The target was a helix-turn-helix domain-containing protein from the Vibrio harveyi group.

Target sequence: MGVDTAIRMGMAKEKLSSSDMAGRCGVVRSTVSRWVNGKTTPSQEQQKEMAEIFRVKYNSFGGVSIRKSKPTYLD

Starting antibody Fv, with heavy (HC) and light (LC) chains each numbered sequentially: VH: EVQLVESGGGLVQPGRSLKLSCLASGSISDDYAMKWIRQAPGKGLEWVASISGYNGLTYYADTVKGRFTISRDNARNTLYLQMTSLRSEDTALYYCAATDTPTPTGEIAFWGPGTVVTVSS VL: EIVLTQSPTTMAASPGEKVTLNCLASSSAGYMTWYQQKSGASPKLWIYGTSNLASGVPNRFSGSGSGTSYSLAISSMEAEDVATYYCLHDQYLRTQTFGAGTKLELK

In silico complex, binder last:
Amino acid sequence: MGVDTAIRMGMAKEKLSSSDMAGRCGVVRSTVSRWVNGKTTPSQEQQKEMAEIFRVKYNSFGGVSIRKSKPTYLD
Amino acid sequence: EVQLVESGGGLVQPGRSLKLSCLASGSISDDYAMKWIRQAPGKGLEWVASISGYNGLTYYADTVKGRFTISRDNARNTLYLQMTSLRSEDTALYYCAATDTPTPTGEIAFWGPGTVVTVSS
Amino acid sequence: EIVLTQSPTTMAASPGEKVTLNCLASSSAGYMTWYQQKSGASPKLWIYGTSNLASGVPNRFSGSGSGTSYSLAISSMEAEDVATYYCLHDQYLRTQTFGAGTKLELK
Repeated sequence: MGVDTAIRMGMAKEKLSSSDMAGRCGVVRSTVSRWVNGKTTPSQEQQKEMAEIFRVKYNSFGGVSIRKSKPTYLD
Repeated sequence: EVQLVESGGGLVQPGRSLKLSCLASGSISDDYAMKWIRQAPGKGLEWVASISGYNGLTYYADTVKGRFTISRDNARNTLYLQMTSLRSEDTALYYCAATDTPTPTGEIAFWGPGTVVTVSS
Repeated sequence: EIVLTQSPTTMAASPGEKVTLNCLASSSAGYMTWYQQKSGASPKLWIYGTSNLASGVPNRFSGSGSGTSYSLAISSMEAEDVATYYCLHDQYLRTQTFGAGTKLELK
């Protein structure tokens, strides 16, 4: 799952508009538009803040997951 | 019911260090953000530092950046503020505070009575 | 960073009088939170999400506003409303800005 998809899914789950997301991230709305359309990628620090906004651990956000080399419960 | 009780304040000389503690009791979740807010004598409220609930992200006011460190020990239900290089401008009543939800708009709903820090020669 | 300007700095009102306290943000805030602090006490959450009263807040209080302009109003002043009122904008964990406060006194 790409970061842009994770952002769109988190915004949908939390019912956040692009304007809401921009306010919470401390950026302008056009920056959020570029993130959700995959034009730019938020920094690691911004991704950690988004994980907080979406009420998830950062290690589960987008494709940034800390996984064991032997995933026993997902297979 | 949530109760917050600060401790560790005192009289210290400029340039010294002090560590504040805040013991949380009652039903406060690890997911809730916690904060330090201070009030100089006769002055308004000033935010000092925050620590988020889900990912432990820390944020600091510019006036304390590089000198203060917020941390929490969820096993002990305790919030800390490590203060170094203290200045007379840091003299204040220091409140421990917590939000009522883990949401981004979480309101500071629980306040301790505060602990007094006096930085004076 | 958003700067909050509260006006007036001090206000006196007679019992029964309508009171309006103002909070002006330097840029669009989206919402505003208000705290009441009585002398010698910790602050209390008073109004959140611009217009929602916290638990135990009398119905004579209301909050309103949008964009850069926000208010706390008391429809009929009572002696127990004597306090300092702070507006707060929480820029979501990054920075948090309190106004300097409005001290409300009984005339």

All structures here were modelled, so every effect on binding is a prediction rather than a measurement.

The first variant was HC S52->H + HC L57->P + LC Y92->R. HC S52 had hydrogen-bonded to target E52, HC L57 had rested against target K48 and E49, and LC Y92 against target R24. The predicted interaction with the target suffered, and the starting sequence remained the working design. The variant could not be placed reliably on the target, so there were no new contacts to show which replacement was responsible.

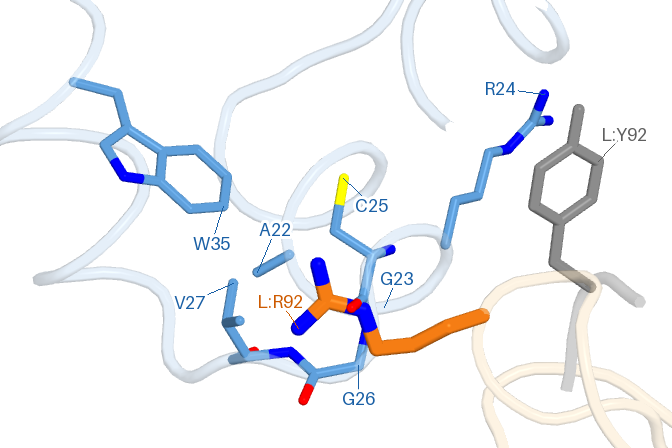
LC Y92->R is overlaid on the earlier pose near target G23, R24 and C25, with the old side chain gray, the new one orange and target residues blue. These views use one predicted model apiece and draw its polar contacts as dashes; the description keeps to bonds found in a majority of the models.

HC G53->A added a methyl group to a CDR-H2 residue whose backbone hydrogen-bonded to target E52. The modelled complex appeared about as stable as the working design, which was retained. The backbone bond survived, while the pose shifted and LC Q91 met target G23. A contact made through the main chain could apparently accommodate a small side chain.

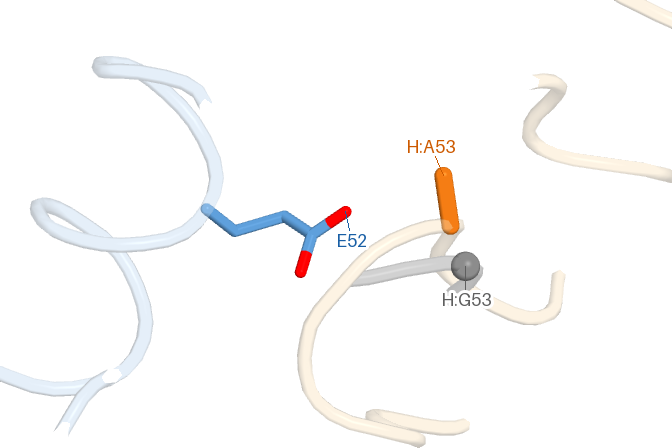
HC G53->A is shown beside target E52.

HC Y54->F removed the hydroxyl from a residue that lay against target E52 and R55 and bonded through its backbone to target E52 and K57. The replacement was predicted to leave binding essentially intact and was not carried forward. Phenylalanine kept those contacts and also touched target V56, suggesting that the hydroxyl contributed little.

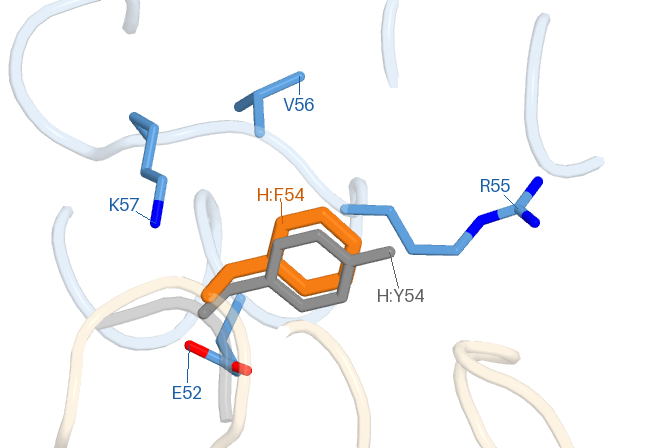
HC Y54->F is shown with target E52, R55, V56 and K57.

In HC P104->K + LC G30->R + LC Q91->W, only the proline had held a steady contact, against target R24. Judged against the working design, the combination conferred improved predicted binding, and all three replacements were kept. In a shifted pose, LC R30 hydrogen-bonded to the backbone of target S19 and LC W91 lay against target G23, where the lack of a side chain can let a flat ring approach the helix. HC K104 sat near the like charge of target R55. The LC contacts therefore seemed the likelier source of the gain, though no replacement was tested alone.

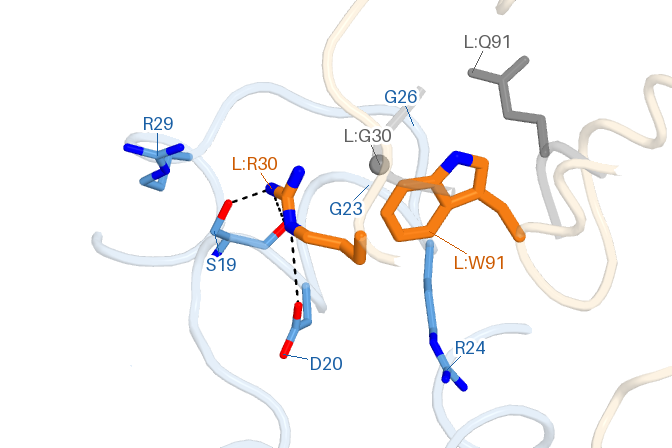
LC G30->R + LC Q91->W is shown near target S19, D20, G23 and R24.

HC S52->R put a long, positive side chain where serine had touched and hydrogen-bonded to target E52. The predicted interaction suffered badly, and the variant was dropped. No dependable pose emerged. Although arginine could complement the charge of glutamate, the site probably had room only for a short hydrogen-bonding group, which would also fit the earlier variant carrying histidine here.

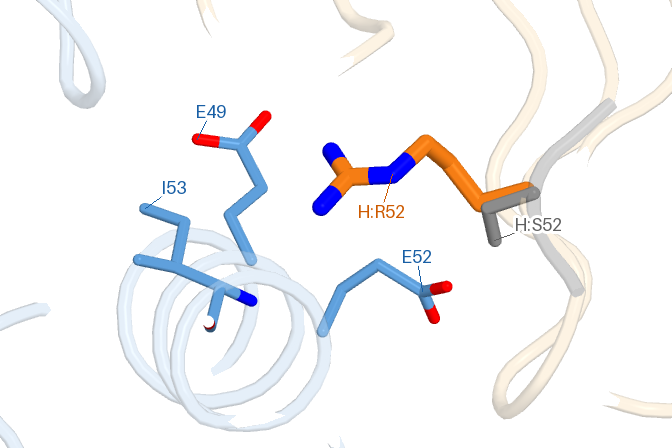
HC S52->R is overlaid on the earlier pose beside target E49, E52 and I53.

Next came HC G56->T + LC L93->E + LC R94->I. HC G56 had grazed target E52 and LC L93 had leaned on it, while LC R94 had touched target C25, bonded to its backbone and formed a salt bridge with target E49. The computed complex appeared far less stable than the working design and was set aside. Its pose was uncertain, but removing a positive charge and adding a negative one beside target E49 and E52 plausibly turned attraction into repulsion.

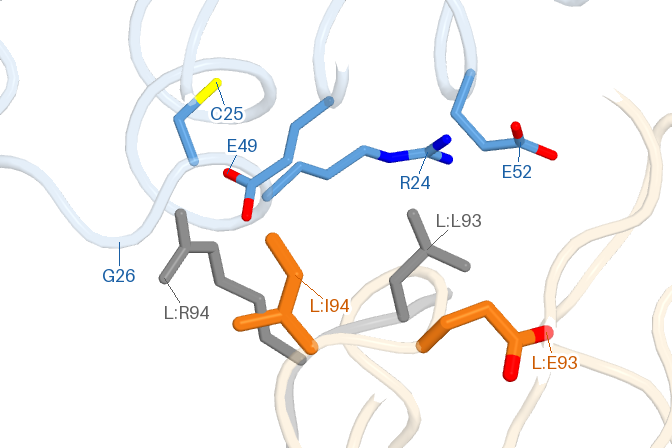
LC L93->E + LC R94->I is overlaid on the earlier pose near target R24, C25, E49 and E52.

LC Y92->N shortened a CDR-L3 residue that by then only brushed target R24 and E52. Introducing it was predicted to raise binding greatly, and it entered the working design. The asparagine itself made only glancing contact with target G23, R24 and G26. However, the pose shifted, and neighbouring LC W91 settled against target L16 and D20 and hydrogen-bonded to the D20 backbone, while LC L93 left target E52. Removing a bulky, little-used ring may have allowed the tryptophan to seat more fully.

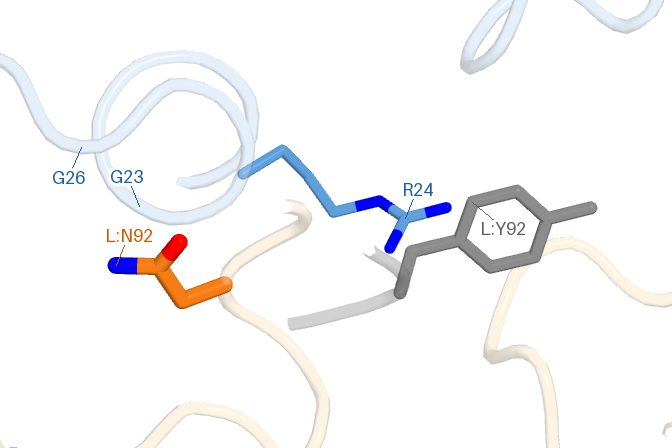
LC Y92->N is shown near target G23, R24 and G26, with the old binder overlaid on the new pose.

HC G106->T + LC L93->I changed a glycine with no steady contact and a leucine that touched target E49 and I53 and shared a main-chain hydrogen bond with target R24. Compared with the working design, the pair improved predicted binding and was adopted. LC I93 kept the leucine's contacts and added target E52, whereas HC T106 only skimmed target R24. Elsewhere, LC R30 closed against target S19 and LC Y31 against target D20. Isoleucine's branching may have fitted the helix surface better, but its effect was not separated from the threonine's.

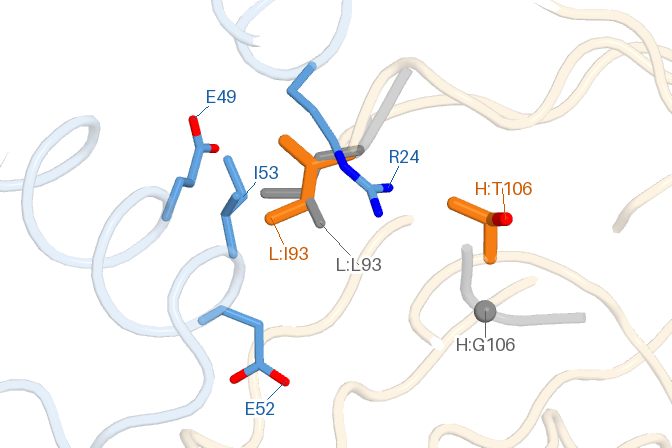
HC G106->T + LC L93->I is shown with target R24, E49, E52 and I53.

The next variant was HC Y54->Q + HC T105->I + LC Y31->M. HC Y54 had covered target E52, R55 and V56, HC T105 had no steady partner, and LC Y31 had touched and hydrogen-bonded to target D20. The modelled interaction suffered heavily, and none of the replacements was kept. HC Q54 retained the backbone bonds but lost target V56, and LC M31 made no lasting contact. New contacts from HC I105 to target R24 and I53, and from HC T103 to target R55, apparently could not make up for the two tyrosines.

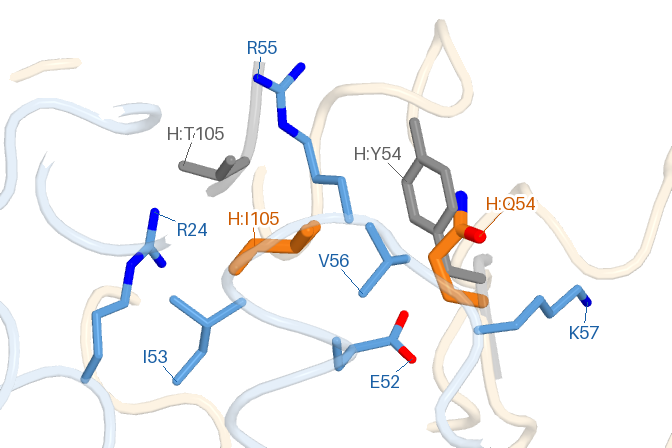
HC Y54->Q + HC T105->I is shown near target R24, E52, I53, R55 and V56.

HC L57->N + HC T106->V altered the leucine lying on target K48 and E49 and the threonine at the edge of target R24. Carrying both, the modelled complex appeared much less stable, so the working design stood. HC N57 touched target K48 and bonded to its backbone but left target E49, and HC V106 had no steady contact. The pose moved, breaking the bonds from HC G53 to target E52 and HC Y59 to target E49 and separating LC R30 from target S19. Leucine's nonpolar surface may have helped hold CDR-H2 in position.

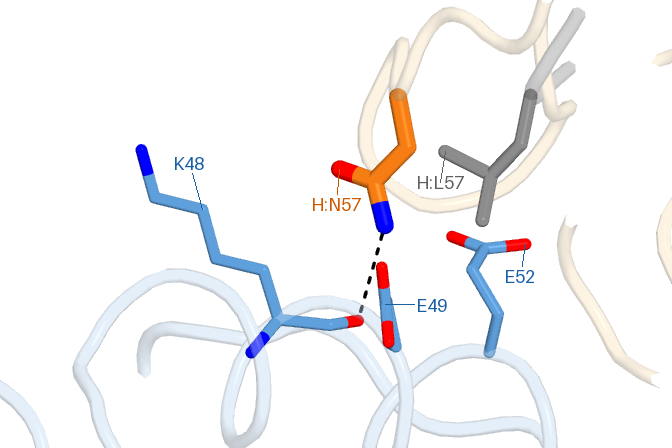
HC L57->N is shown with target K48, E49 and E52.

In HC G53->F + HC Y59->R, the glycine backbone had hydrogen-bonded to target E52 and the tyrosine to target E49. Introducing the pair was predicted to lower binding sharply, and it was discarded. HC F53 kept the backbone bond, and HC R59 formed salt bridges with target E45 and E49. Across the interface, however, LC Y31 lost its hold on target D20 and LC R30 no longer lay against target S19. The local gain in charge pairing seemed to be outweighed by these distant losses, which either replacement could have caused.

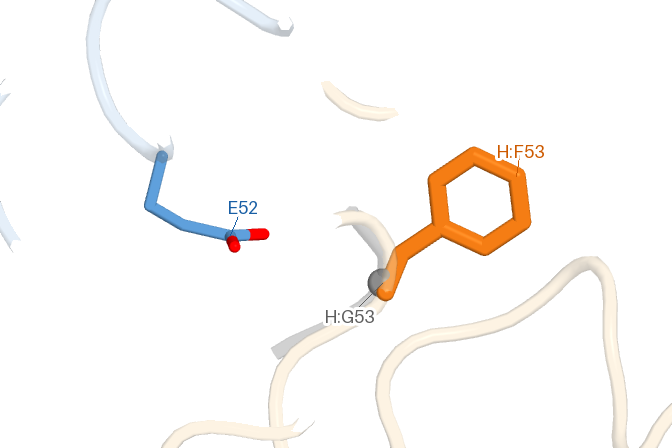
HC G53->F is shown beside target E52.

HC Y54->D + LC W91->I exchanged two aromatic residues. The tyrosine had rested on target E52, R55 and V56, and the tryptophan had spanned target L16, D20, G23 and R24, with hydrogen bonds to D20 and R24. Judged against the working design, the variant had greatly diminished predicted binding and was not kept. Modelling gave no trustworthy pose. Losing a broad ring from each chain, and placing an acid near target E52, were plausible causes.

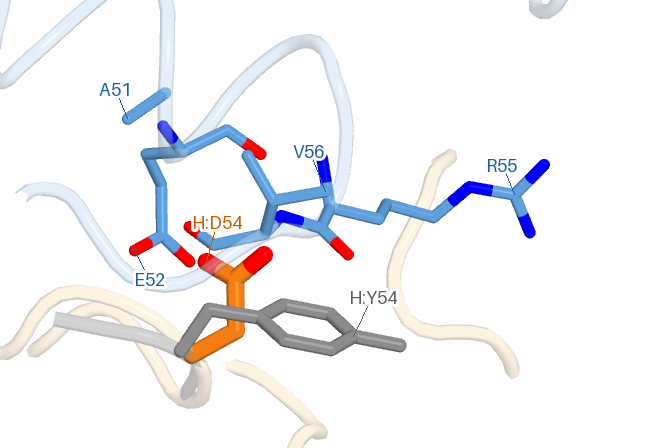
HC Y54->D is overlaid on the earlier pose near target A51, E52, R55 and V56.

HC Y54->L + LC R30->V changed the same tyrosine along with an arginine that touched target S19 and formed a salt bridge with target D20. The predicted interaction suffered severely, leaving the working design unchanged. HC L54 still reached target R55 and V56 but lost target E52 and the backbone bonds, and LC V30 had no steady partner. The hydrogen bonds from HC G53 and HC Y59 also disappeared, although HC N55 and HC L57 moved against target E52. Nonpolar contact seemed a poor substitute for the lost polar network.

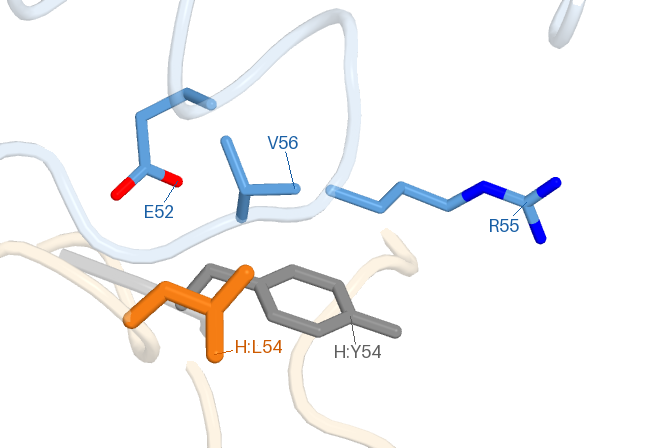
HC Y54->L is shown with target E52, R55 and V56.

HC P102->K replaced a CDR-H3 proline whose backbone hydrogen-bonded to target R55. The computed complex appeared about as stable as the working design, and proline stayed. Lysine made no steady contact with the target, so that backbone bond probably contributed little.

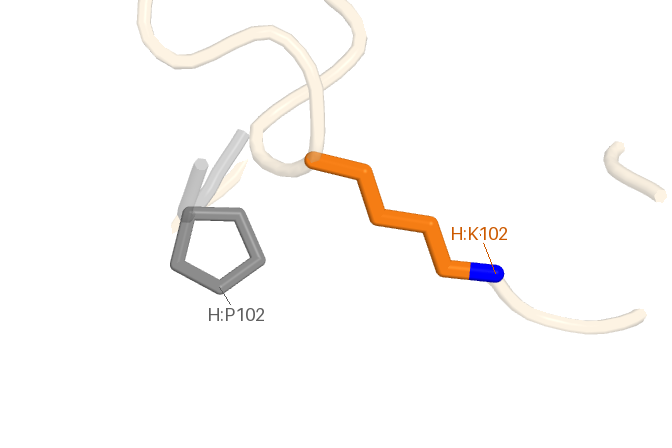
HC P102->K is shown with the old binder overlaid on the new pose and no target residue close enough to draw.

HC L57->H put a polar ring in place of the leucine against target K48 and E49. It was predicted to lower binding substantially and was rejected. Histidine only brushed target E45 and E52, and the pose shifted. HC G53 lost its bond to target E52, HC Y54 no longer lay against that residue, and HC Y59 lost its bond to target E49. This single replacement echoed the asparagine variant, suggesting that leucine braced the loop against the nonpolar stems of the target's charged side chains.

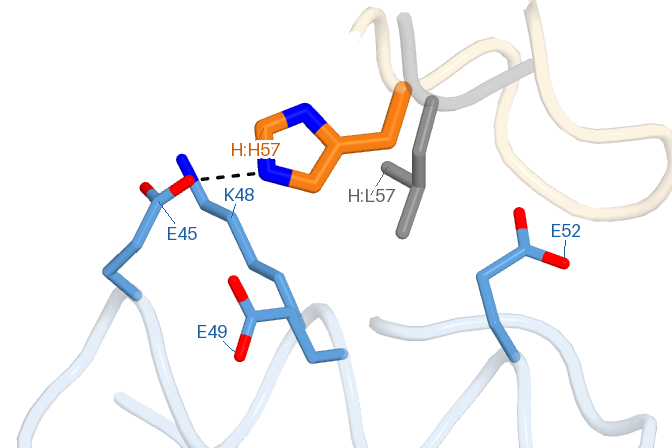
HC L57->H is shown near target E45, K48, E49 and E52.

HC Y54->E placed an acid where the ring had covered target E52, R55 and V56. Relative to the working design, it conferred much weaker predicted binding and was not adopted. Glutamate kept the backbone bonds and touched target R55, V56 and K57, but no longer lay against target E52, and LC R30 slipped off target S19. Despite the basic residues nearby, loss of the ring and repulsion from target E52 probably dominated. Of the variants at this position, only the one with phenylalanine had held up.

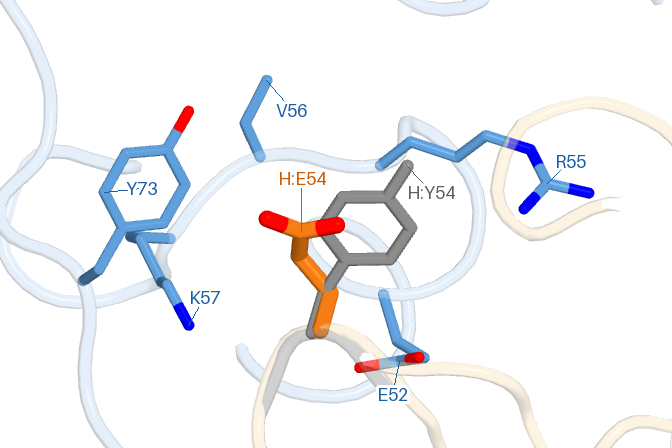
HC Y54->E is shown with target E52, R55, V56, K57 and Y73.

HC G56->H enlarged a residue that had scarcely reached target E52. The predicted interaction was essentially unaffected, and glycine was retained. Histidine likewise only grazed target E52, while the backbone of HC T101 gained a bond to target R55. The position seemed to have room to spare, which pointed toward the LC replacements as the trouble in the earlier variant containing HC G56->T.

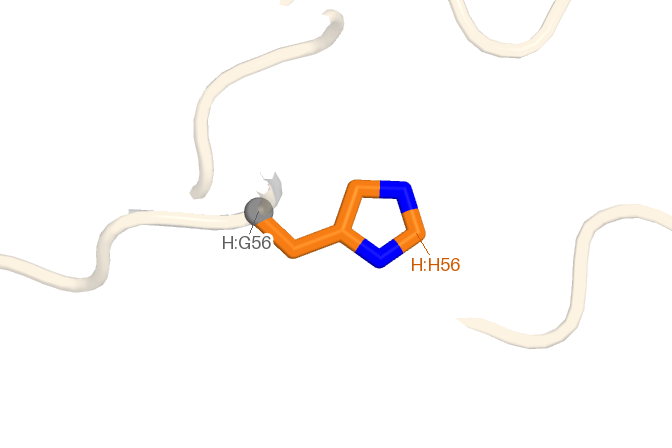
HC G56->H is shown with no target residue near enough to draw.

The best design overall carried HC P104->K + HC G106->T + LC G30->R + LC Q91->W + LC Y92->N + LC L93->I. It was predicted to bind far better than the starting design, and its interface was modelled with confidence.

Final sequence: VH: EVQLVESGGGLVQPGRSLKLSCLASGSISDDYAMKWIRQAPGKGLEWVASISGYNGLTYYADTVKGRFTISRDNARNTLYLQMTSLRSEDTALYYCAATDTPTKTTEIAFWGPGTVVTVSS VL: EIVLTQSPTTMAASPGEKVTLNCLASSSARYMTWYQQKSGASPKLWIYGTSNLASGVPNRFSGSGSGTSYSLAISSMEAEDVATYYCLHDWNIRTQTFGAGTKLELK

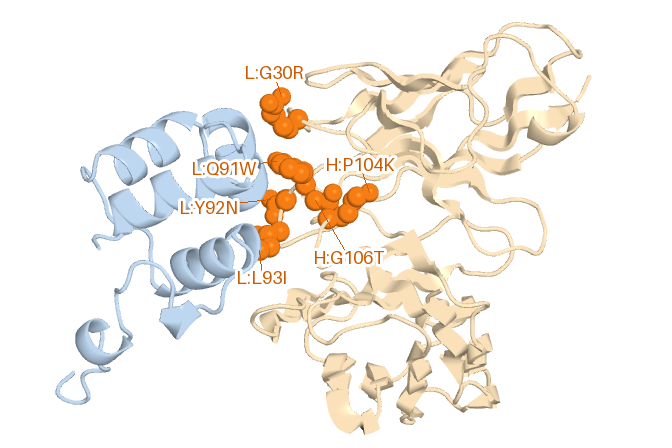
The whole final complex is shown with the target pale blue, the binder pale orange and the side chains that differ from the start as orange spheres.

The predictions favored a binder that held two neighbouring patches of this target at once. Along target K48 to Y58, they favored hydrogen bonds converging on target E52 from a small HC S52, from HC N55 and from the CDR-H2 backbone. These were supported by glycine or alanine at HC 53, an aromatic ring at HC 54, a nonpolar leucine at HC 57 and the bond from HC Y59 to target E49. Along target L16 to C25, they favored a broad tryptophan at LC 91 beside a compact asparagine at LC 92, with a positive LC R30 and a hydrogen-bonding LC Y31 facing target D20. A branched, nonpolar LC I93 and a positive LC R94 linked the patches. Among the LC positions, only 92 was tested alone.

The predictions disfavored a large side chain at HC 52, loss of the ring at HC 54 and polar residues at HC 57. They also went against combinations that made CDR-L3 more acidic or gave up contacts with target D20. HC G56 and HC P102 each tolerated a replacement without benefit, and a new hydrogen bond or salt bridge did not pay off when established contacts were lost on a wider front.